The target was a bacterial DUF4160 domain-containing protein: MPEVLRKQGFTFYFFSDEHLPIHIHVRKGDGEARFEFTNDGKVELKRSVNMKVSELKTAQILAEAYQDEIIDEWVKYFNK

The starting antibody Fv, with its heavy chain (HC) and light chain (LC) each numbered sequentially, was: VH: QVQLVQSGAEVRKPGASVTVSCKTSGYTSRVLSAVWVRQAPGQGLEWMGVINTKNGRSYFAQKFKGRVTLTRDTSTSTVFMELSSLRSDDTAIYYCARRFVNVDDDEPLSDRMFWGQGTLVTVSS VL: DIVMTQSPLSLPVTPGEAASISCRSSQSLLSGSIIIYLDWYLQKPGQSPQLLIYLVDNRFTGVPHRFSGSGSGTEFTLKISRVEAEDVGVYYCMQSSGLPTFGQGTKVEIK

A model of the two together, with the target as the first chain:
Amino acid sequence: MPEVLRKQGFTFYFFSDEHLPIHIHVRKGDGEARFEFTNDGKVELKRSVNMKVSELKTAQILAEAYQDEIIDEWVKYFNK
Amino acid sequence: QVQLVQSGAEVRKPGASVTVSCKTSGYTSRVLSAVWVRQAPGQGLEWMGVINTKNGRSYFAQKFKGRVTLTRDTSTSTVFMELSSLRSDDTAIYYCARRFVNVDDDEPLSDRMFWGQGTLVTVSS
Amino acid sequence: DIVMTQSPLSLPVTPGEAASISCRSSQSLLSGSIIIYLDWYLQKPGQSPQLLIYLVDNRFTGVPHRFSGSGSGTEFTLKISRVEAEDVGVYYCMQSSGLPTFGQGTKVEIK
Repeated sequence: MPEVLRKQGFTFYFFSDEHLPIHIHVRKGDGEARFEFTNDGKVELKRSVNMKVSELKTAQILAEAYQDEIIDEWVKYFNK
Repeated sequence: QVQLVQSGAEVRKPGASVTVSCKTSGYTSRVLSAVWVRQAPGQGLEWMGVINTKNGRSYFAQKFKGRVTLTRDTSTSTVFMELSSLRSDDTAIYYCARRFVNVDDDEPLSDRMFWGQGTLVTVSS
Repeated sequence: DIVMTQSPLSLPVTPGEAASISCRSSQSLLSGSIIIYLDWYLQKPGQSPQLLIYLVDNRFTGVPHRFSGSGSGTEFTLKISRVEAEDVGVYYCMQSSGLPTFGQGTKVEIK
């Protein structure tokens, strides 16, 4: 599971056999979340476990800010 | 300081096209997608579309599909909105807006939004 | 498209009084998550819009604490605890759960 970035105590990573739409997994402590990237550039929270609303809002902003890097890494990882 | 400066007012006849530009200056943060919103005289805000300025992908409100084109020039930090087949009910102030996120490790995460000054487009016969 | 309906459309207030603006969506803004993409904007007379509240209840940078947001599902509220003269203008809710759409606006003015 490749790590894509770490910021503000969050770890962003991919699972090894993921499918479209492009998405990212996020971990902080024992909390987990999954965000999807839509064609219009939106980042949408799809699932979370053990993560506070304040943490999810921060993770949302980070995923938006690093959207291009995450998408570039998705393409590299799943299209090799 | 971050500024979004739009091109000047335009007058057009029905059936013509218009292009409004929006230049971003003074930023040192990550810049998110550019959004276009319009406001007809005495009316509310209407979302038109969004462009991802890195990859150029665009998405539009259904009302504007086929008439709106969004483009960008990354070398000048400028985004463009072209509206074609103009009608008198396209008379409005057109706004660009952008969200800026500072992710500098030495500072708390910050999230700011800036709007251009608006561009009046008048469509009259 | 998700239709956003604001109420009231006109809100005359006396300075120092509380004000409350409702926004109702034509469908639930819940997408299987606890984050709801509902924002509030203020457009002061002669100015560009400005973001007040994002994600239902978060004050944007520099927004006074007298502004607060709440709601879930299809019902959302913006409250101003004590209206000041500088708060006049038109308030819009906007959802971005689907294709972004604004409410019609609520004009707040001093009576």

All structures and binding outcomes here were computational predictions, and none was measured in the laboratory.

The first mutant was HC R30P, in CDR-H1. The arginine lay against A65 and Y66 on a target helix and formed a salt bridge with E69. This mutant was expected to be a weaker binder, and it could not be placed reliably on the target. Proline has neither arginine's reach nor its charge, which probably mattered beside an acidic residue.

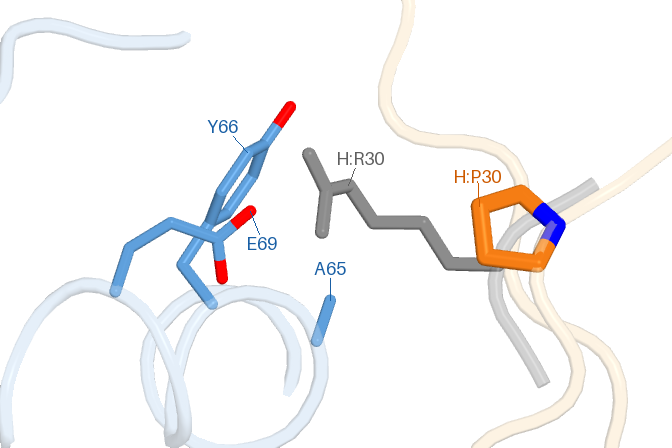
HC R30P is shown near target A65, Y66 and E69, with the old side chain gray, the new one orange and target residues blue. In every panel, a dashed line is a polar contact in that particular model; some don't hold up in repeat predictions, and the text doesn't count them.

LC S31G changed a CDR-L1 serine that had no consistent contact with the target. Predicted affinity stayed about the same, and the mutation was not kept. Glycine made no steady contact either, although LC Y37 lost its hydrogen bond to the target's V43 backbone, apparently at little cost.

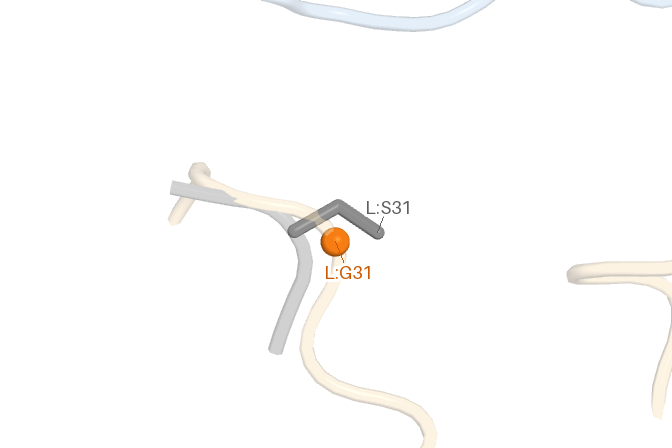
LC S31G is shown with no target residue near enough to draw.

Next came HC Y59M + LC Y37M + LC S97P. HC Y59, in CDR-H2, rested on the target's D40. LC Y37, in CDR-L1, hydrogen-bonded to the target's V43 and L45 backbone and to Q60, and the backbone of LC S97, in CDR-L3, bonded to target K42. The combination was predicted to destabilize the complex, and no dependable binding mode emerged. Lost hydrogen bonds or a stiffened loop could have contributed, but the effects could not be separated.

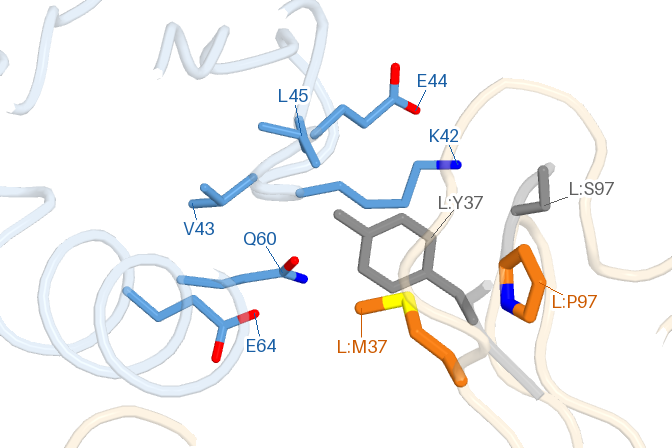
LC Y37M and LC S97P are shown with target K42 through L45, Q60 and E64.

HC V103W + LC I35W + LC N58E altered a CDR-H3 valine touching target Y66, a CDR-L1 isoleucine against target L45 and L56, and a CDR-L2 asparagine beside target K57. The mutations were expected to reduce affinity sharply, and the complex's arrangement became uncertain. The tryptophans may have crowded surfaces fitted to smaller side chains.

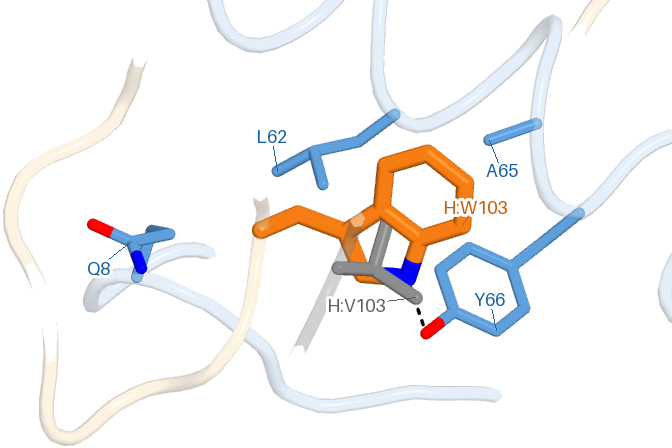
HC V103W is shown among target Q8, L62, A65 and Y66.

In HC R57N + HC V103W + HC L109S, the CDR-H2 arginine had only grazed target N39, the valine had touched Y66, and the CDR-H3 leucine had covered I61 and L62. A much weaker binder was expected, again without a trustworthy placement. Tryptophan at HC 103 was a recurring suspect, though serine also took away hydrophobic cover from the helix.

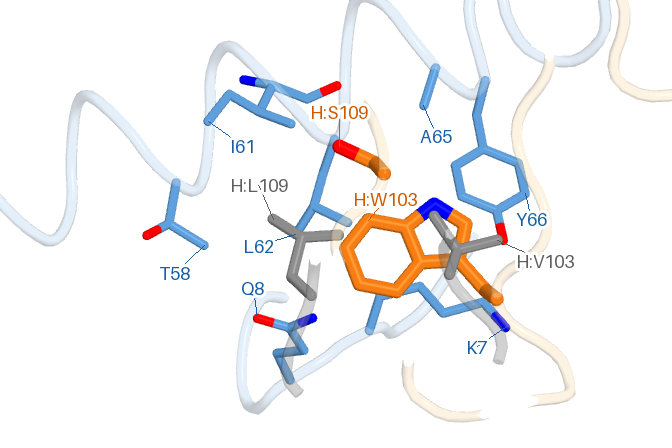
HC V103W and HC L109S are shown near target Q8, I61, L62 and Y66.

LC I35P replaced just the isoleucine that sat on the target's L45 and L56. The modelled interface deteriorated, leaving no credible structure to inspect. Proline probably filled the space between strand and helix poorly, and may have distorted CDR-L1.

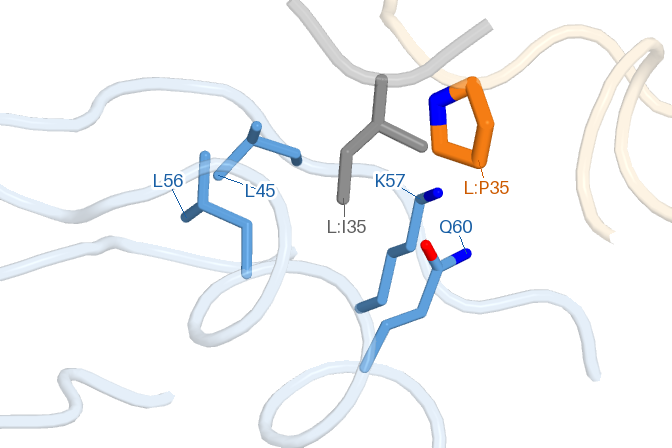
LC I35P is shown with target L45, L56, K57 and Q60.

LC I34V shortened the neighboring isoleucine, which touched V53 and L56 on the target helix. This mutation was expected to enhance affinity, and the mutant became the working design. Valine kept V53 but let go of L56, while LC N58 gained a hydrogen bond to target K57. The smaller side chain perhaps allowed the light chain loops to settle more comfortably.

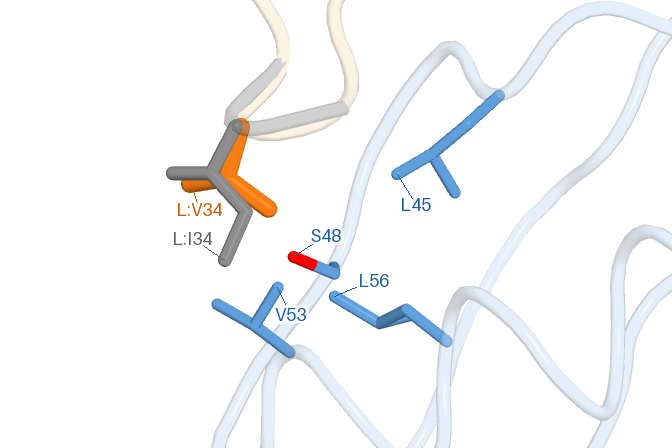
LC I34V is shown with target L45, S48, V53 and L56.

On that background came HC R99M + LC Y37W + LC P100V. HC R99, in CDR-H3, formed a salt bridge with target E64. LC Y37 lay on target E44 and Q60 and bonded to Q60 and the L45 backbone, while LC P100, in CDR-L3, touched target K42. The set was predicted to destabilize the complex severely, and its geometry was unresolved. Losing the charge and enlarging the tyrosine were both plausible causes.

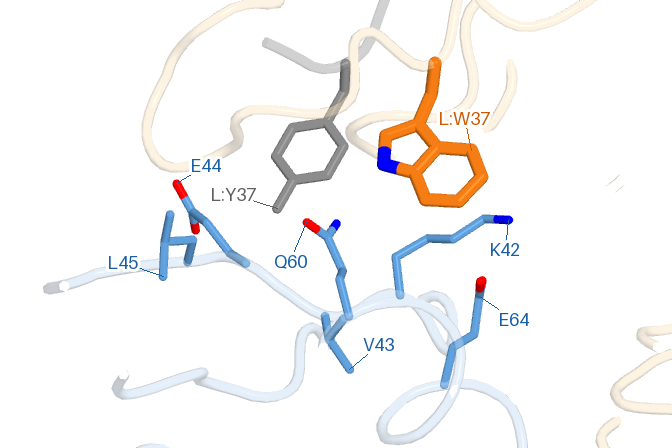
LC Y37W is shown with target K42 through L45, Q60 and E64.

HC R30P was then tried on the working design, where the arginine bonded to the target's A65 backbone as well as touching A65 and Y66 and pairing with E69. The modelled interface deteriorated, and the mutation was dropped. This time the complex could be read: proline touched only Y66. HC V103 gained contact with target K7, but LC N58 lost its bond to K57. The arginine's missing polar interactions were the likeliest explanation.

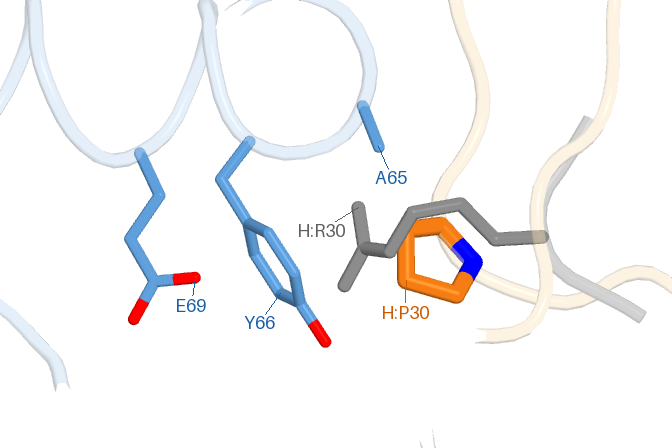
HC R30P is shown beside target A65, Y66 and E69.

HC E107V + LC Y37R + LC P100Y changed a CDR-H3 glutamate whose backbone bonded to target Q8, the tyrosine spanning target E44, L45 and Q60, and the proline on target K42. The mutant was expected to bind about as well as the working design and was not adopted. The valine merely brushed Q8, the new tyrosine found no steady partner, and the arginine formed a salt bridge with E64. LC S33 traded target L45 for Q60, and LC V34 reached L56, but HC L32 left E64 and HC D111 came close to that like charge. Gains and losses seemed to cancel.

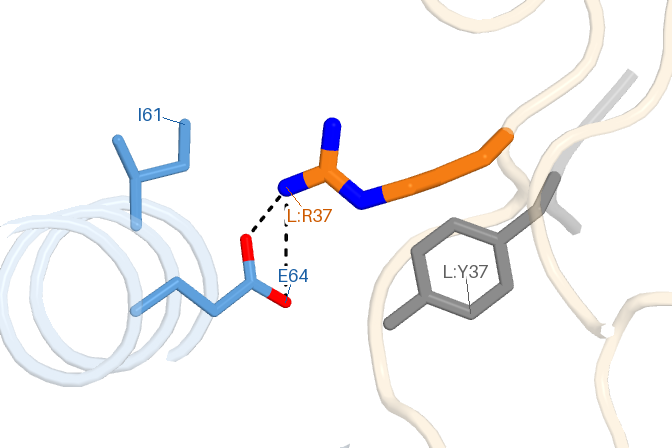
LC Y37R is shown with target I61 and E64, the old binder laid onto the new pose.

HC L109F enlarged the leucine resting on target I61. On its own, it was expected to reduce affinity drastically, and no reliable complex was obtained. Phenylalanine is also hydrophobic, so the likely problem was shape, with a rigid ring fitting badly against this part of the helix.

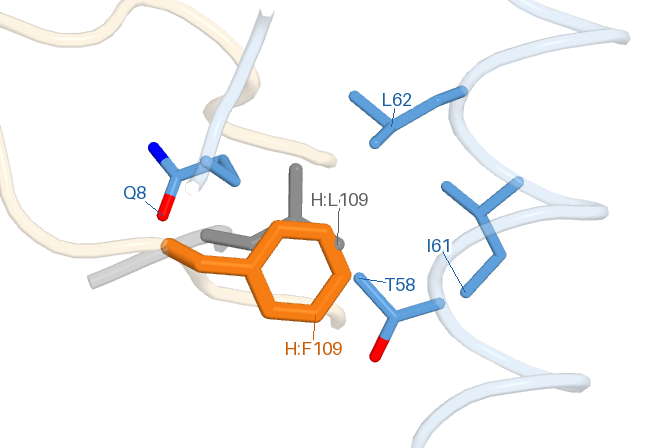
HC L109F is shown with target Q8, T58, I61 and L62.

HC R99K exchanged the arginine paired with target E64 for another positive residue. The result was expected to be a weaker binder. Lysine retained the salt bridge, and HC L109 even gained contact with target L62, so the contacts did not explain the decline. Arginine's longer reach and broader charged group may have suited the site better.

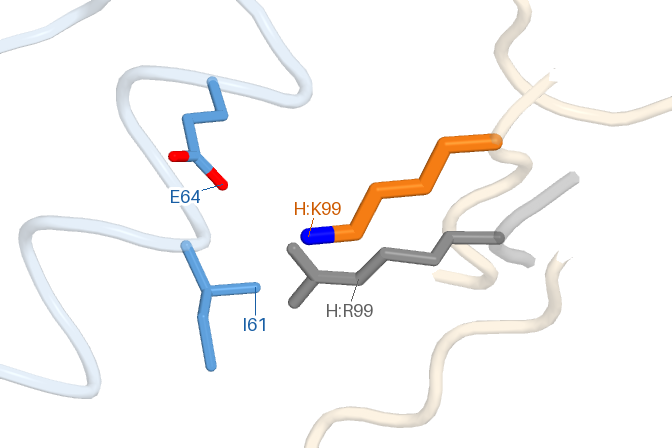
HC R99K is shown with target I61 and E64.

HC V103F + LC S33Y + LC Y54F followed. The valine lay on target L62 and Y66, the CDR-L1 serine touched target L45 and bonded to its backbone, and the framework tyrosine scarcely reached target I61. The modelled interface deteriorated greatly, with no convincing placement. Every mutant with an aromatic ring at HC 103 had now fared badly, suggesting limited room, though each had carried other mutations.

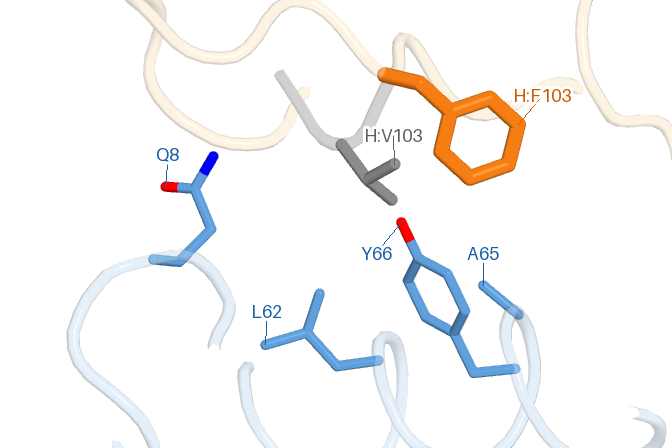
HC V103F is shown with target Q8, L62, A65 and Y66, the mutant laid onto the earlier design's pose.

LC I35L changed the branching of the isoleucine, which now contacted target L45, L56 and K57. It was predicted to stabilize the complex and joined LC I34V in the working design. Leucine touched the same residues, so the contacts offered no explanation. Moving the branch farther from the backbone may have given a more comfortable fit.

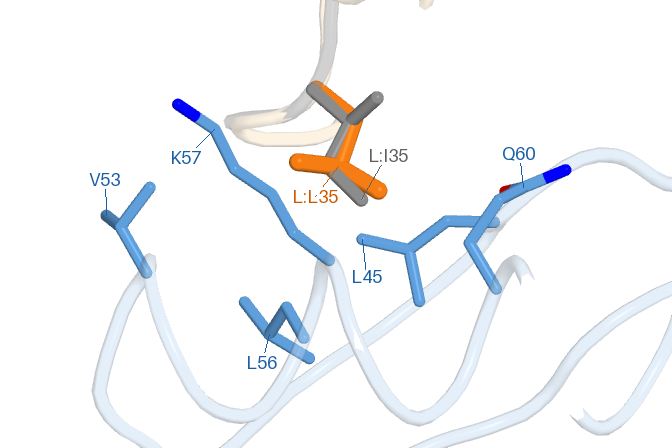
LC I35L is shown with target L45, V53, L56, K57 and Q60.

HC P108Y + HC L109H + LC S96T involved a CDR-H3 proline just touching target Q8, the leucine on target I61, and a CDR-L3 serine skimming target K42. Together they were expected to reduce affinity. Tyrosine settled against Q8 and T58, and the threonine backbone bonded to K42, but histidine made no steady contact and HC E107 lost its backbone bond to Q8. Uncovering I61 may have outweighed the additions, consistent with the other replacements of HC L109.

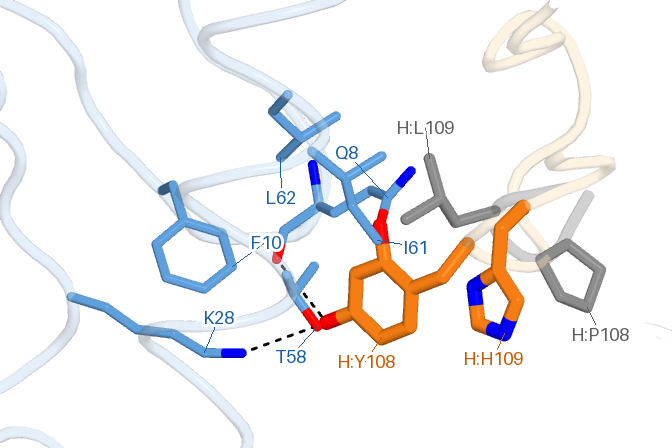
HC P108Y and HC L109H are shown near target Q8, T58, I61 and L62.

In HC N52R + HC V103T + LC P100R, the CDR-H2 asparagine had hydrogen-bonded to target D68, the valine had touched target K7, L62 and Y66, and the proline by now had no steady contact. This mutant was expected to be a stronger binder, and it became the working design. HC R52 formed a salt bridge with D68 and bonded to the E64 backbone. Threonine stayed on L62 and Y66, adding a hydrogen bond to Y66 and a backbone bond to Q8. LC R100 lay along K42 and bonded to the D40 backbone. HC K54 also paired with target E69, while HC V101 left A65 and LC S97 lost its bond to K42. Positive charge facing the acidic helix and a valine-sized polar residue both made chemical sense, but no mutation could be credited individually.

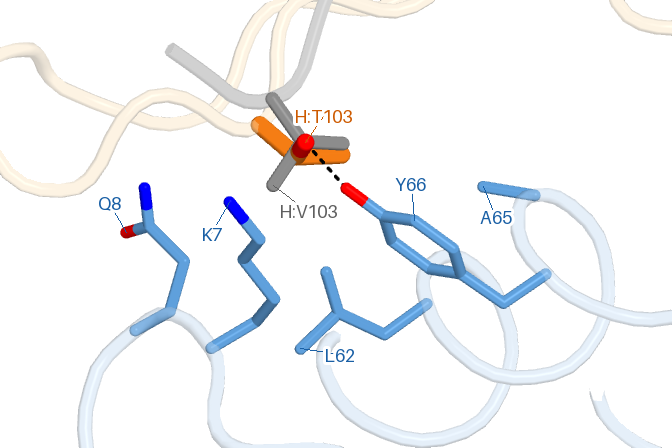
HC V103T is shown with target K7, Q8, L62, A65 and Y66.

LC L35Y put an aromatic ring in place of the leucine on target L45, L56 and K57. It was predicted to destabilize the complex and was discarded. Tyrosine kept L45 but exchanged L56 and K57 for Q60, with which LC Y37 lost both its packing and its hydrogen bond. New contacts elsewhere, including a backbone bond from LC V34 to target L45, did not compensate. The ring was probably too large for the leucine's site and intruded on its neighbor's.

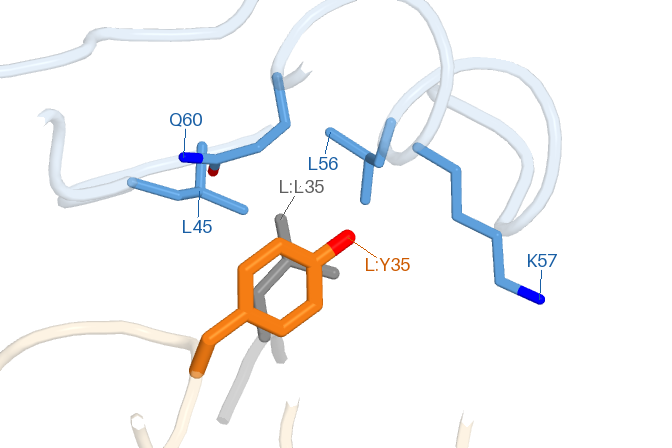
LC L35Y is shown with target L45, L56, K57 and Q60.

The best design overall carried HC N52R + HC V103T + LC I34V + LC I35L + LC P100R. It had a confidently modelled interface and was expected to be a much stronger binder than the starting Fv: VH: QVQLVQSGAEVRKPGASVTVSCKTSGYTSRVLSAVWVRQAPGQGLEWMGVIRTKNGRSYFAQKFKGRVTLTRDTSTSTVFMELSSLRSDDTAIYYCARRFVNTDDDEPLSDRMFWGQGTLVTVSS VL: DIVMTQSPLSLPVTPGEAASISCRSSQSLLSGSVLIYLDWYLQKPGQSPQLLIYLVDNRFTGVPHRFSGSGSGTEFTLKISRVEAEDVGVYYCMQSSGLRTFGQGTKVEIK

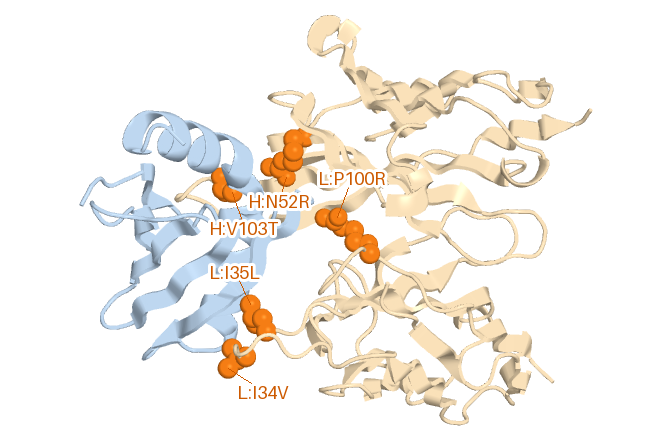
The whole final complex is shown with the target pale blue, the binder pale orange and the side chains changed from the start as orange spheres.

Taken together, the predictions favored positive side chains along the acidic stretch of the target helix: HC R99 at E64, HC R52 and R57 at D68, HC R57 also at D72, and HC R30 and K54 at E69. Arginine was preferred to proline at HC 30, and even to lysine at HC 99.

For the hydrophobic patches, they favored modestly sized side chains without rings. Leucine at LC 35 covered target L45 and L56, with valine preferred beside it at LC 34. HC V101 and L109 covered target I61, and threonine at HC 103 lay on L62 and Y66 while offering a hydrogen bond.

Around those patches, the favored design hydrogen-bonded to the target backbone, with LC S33 and Y37 at L45 and LC R100 at D40. CDR-H3 held target Q8, and LC D57 and N58 met target K57. The predictions argued against proline or tyrosine at LC 35 and phenylalanine at HC 109. Less directly, through combined mutations, they also discouraged tryptophan at LC 35, polar residues at HC 109 and aromatic rings at HC 103.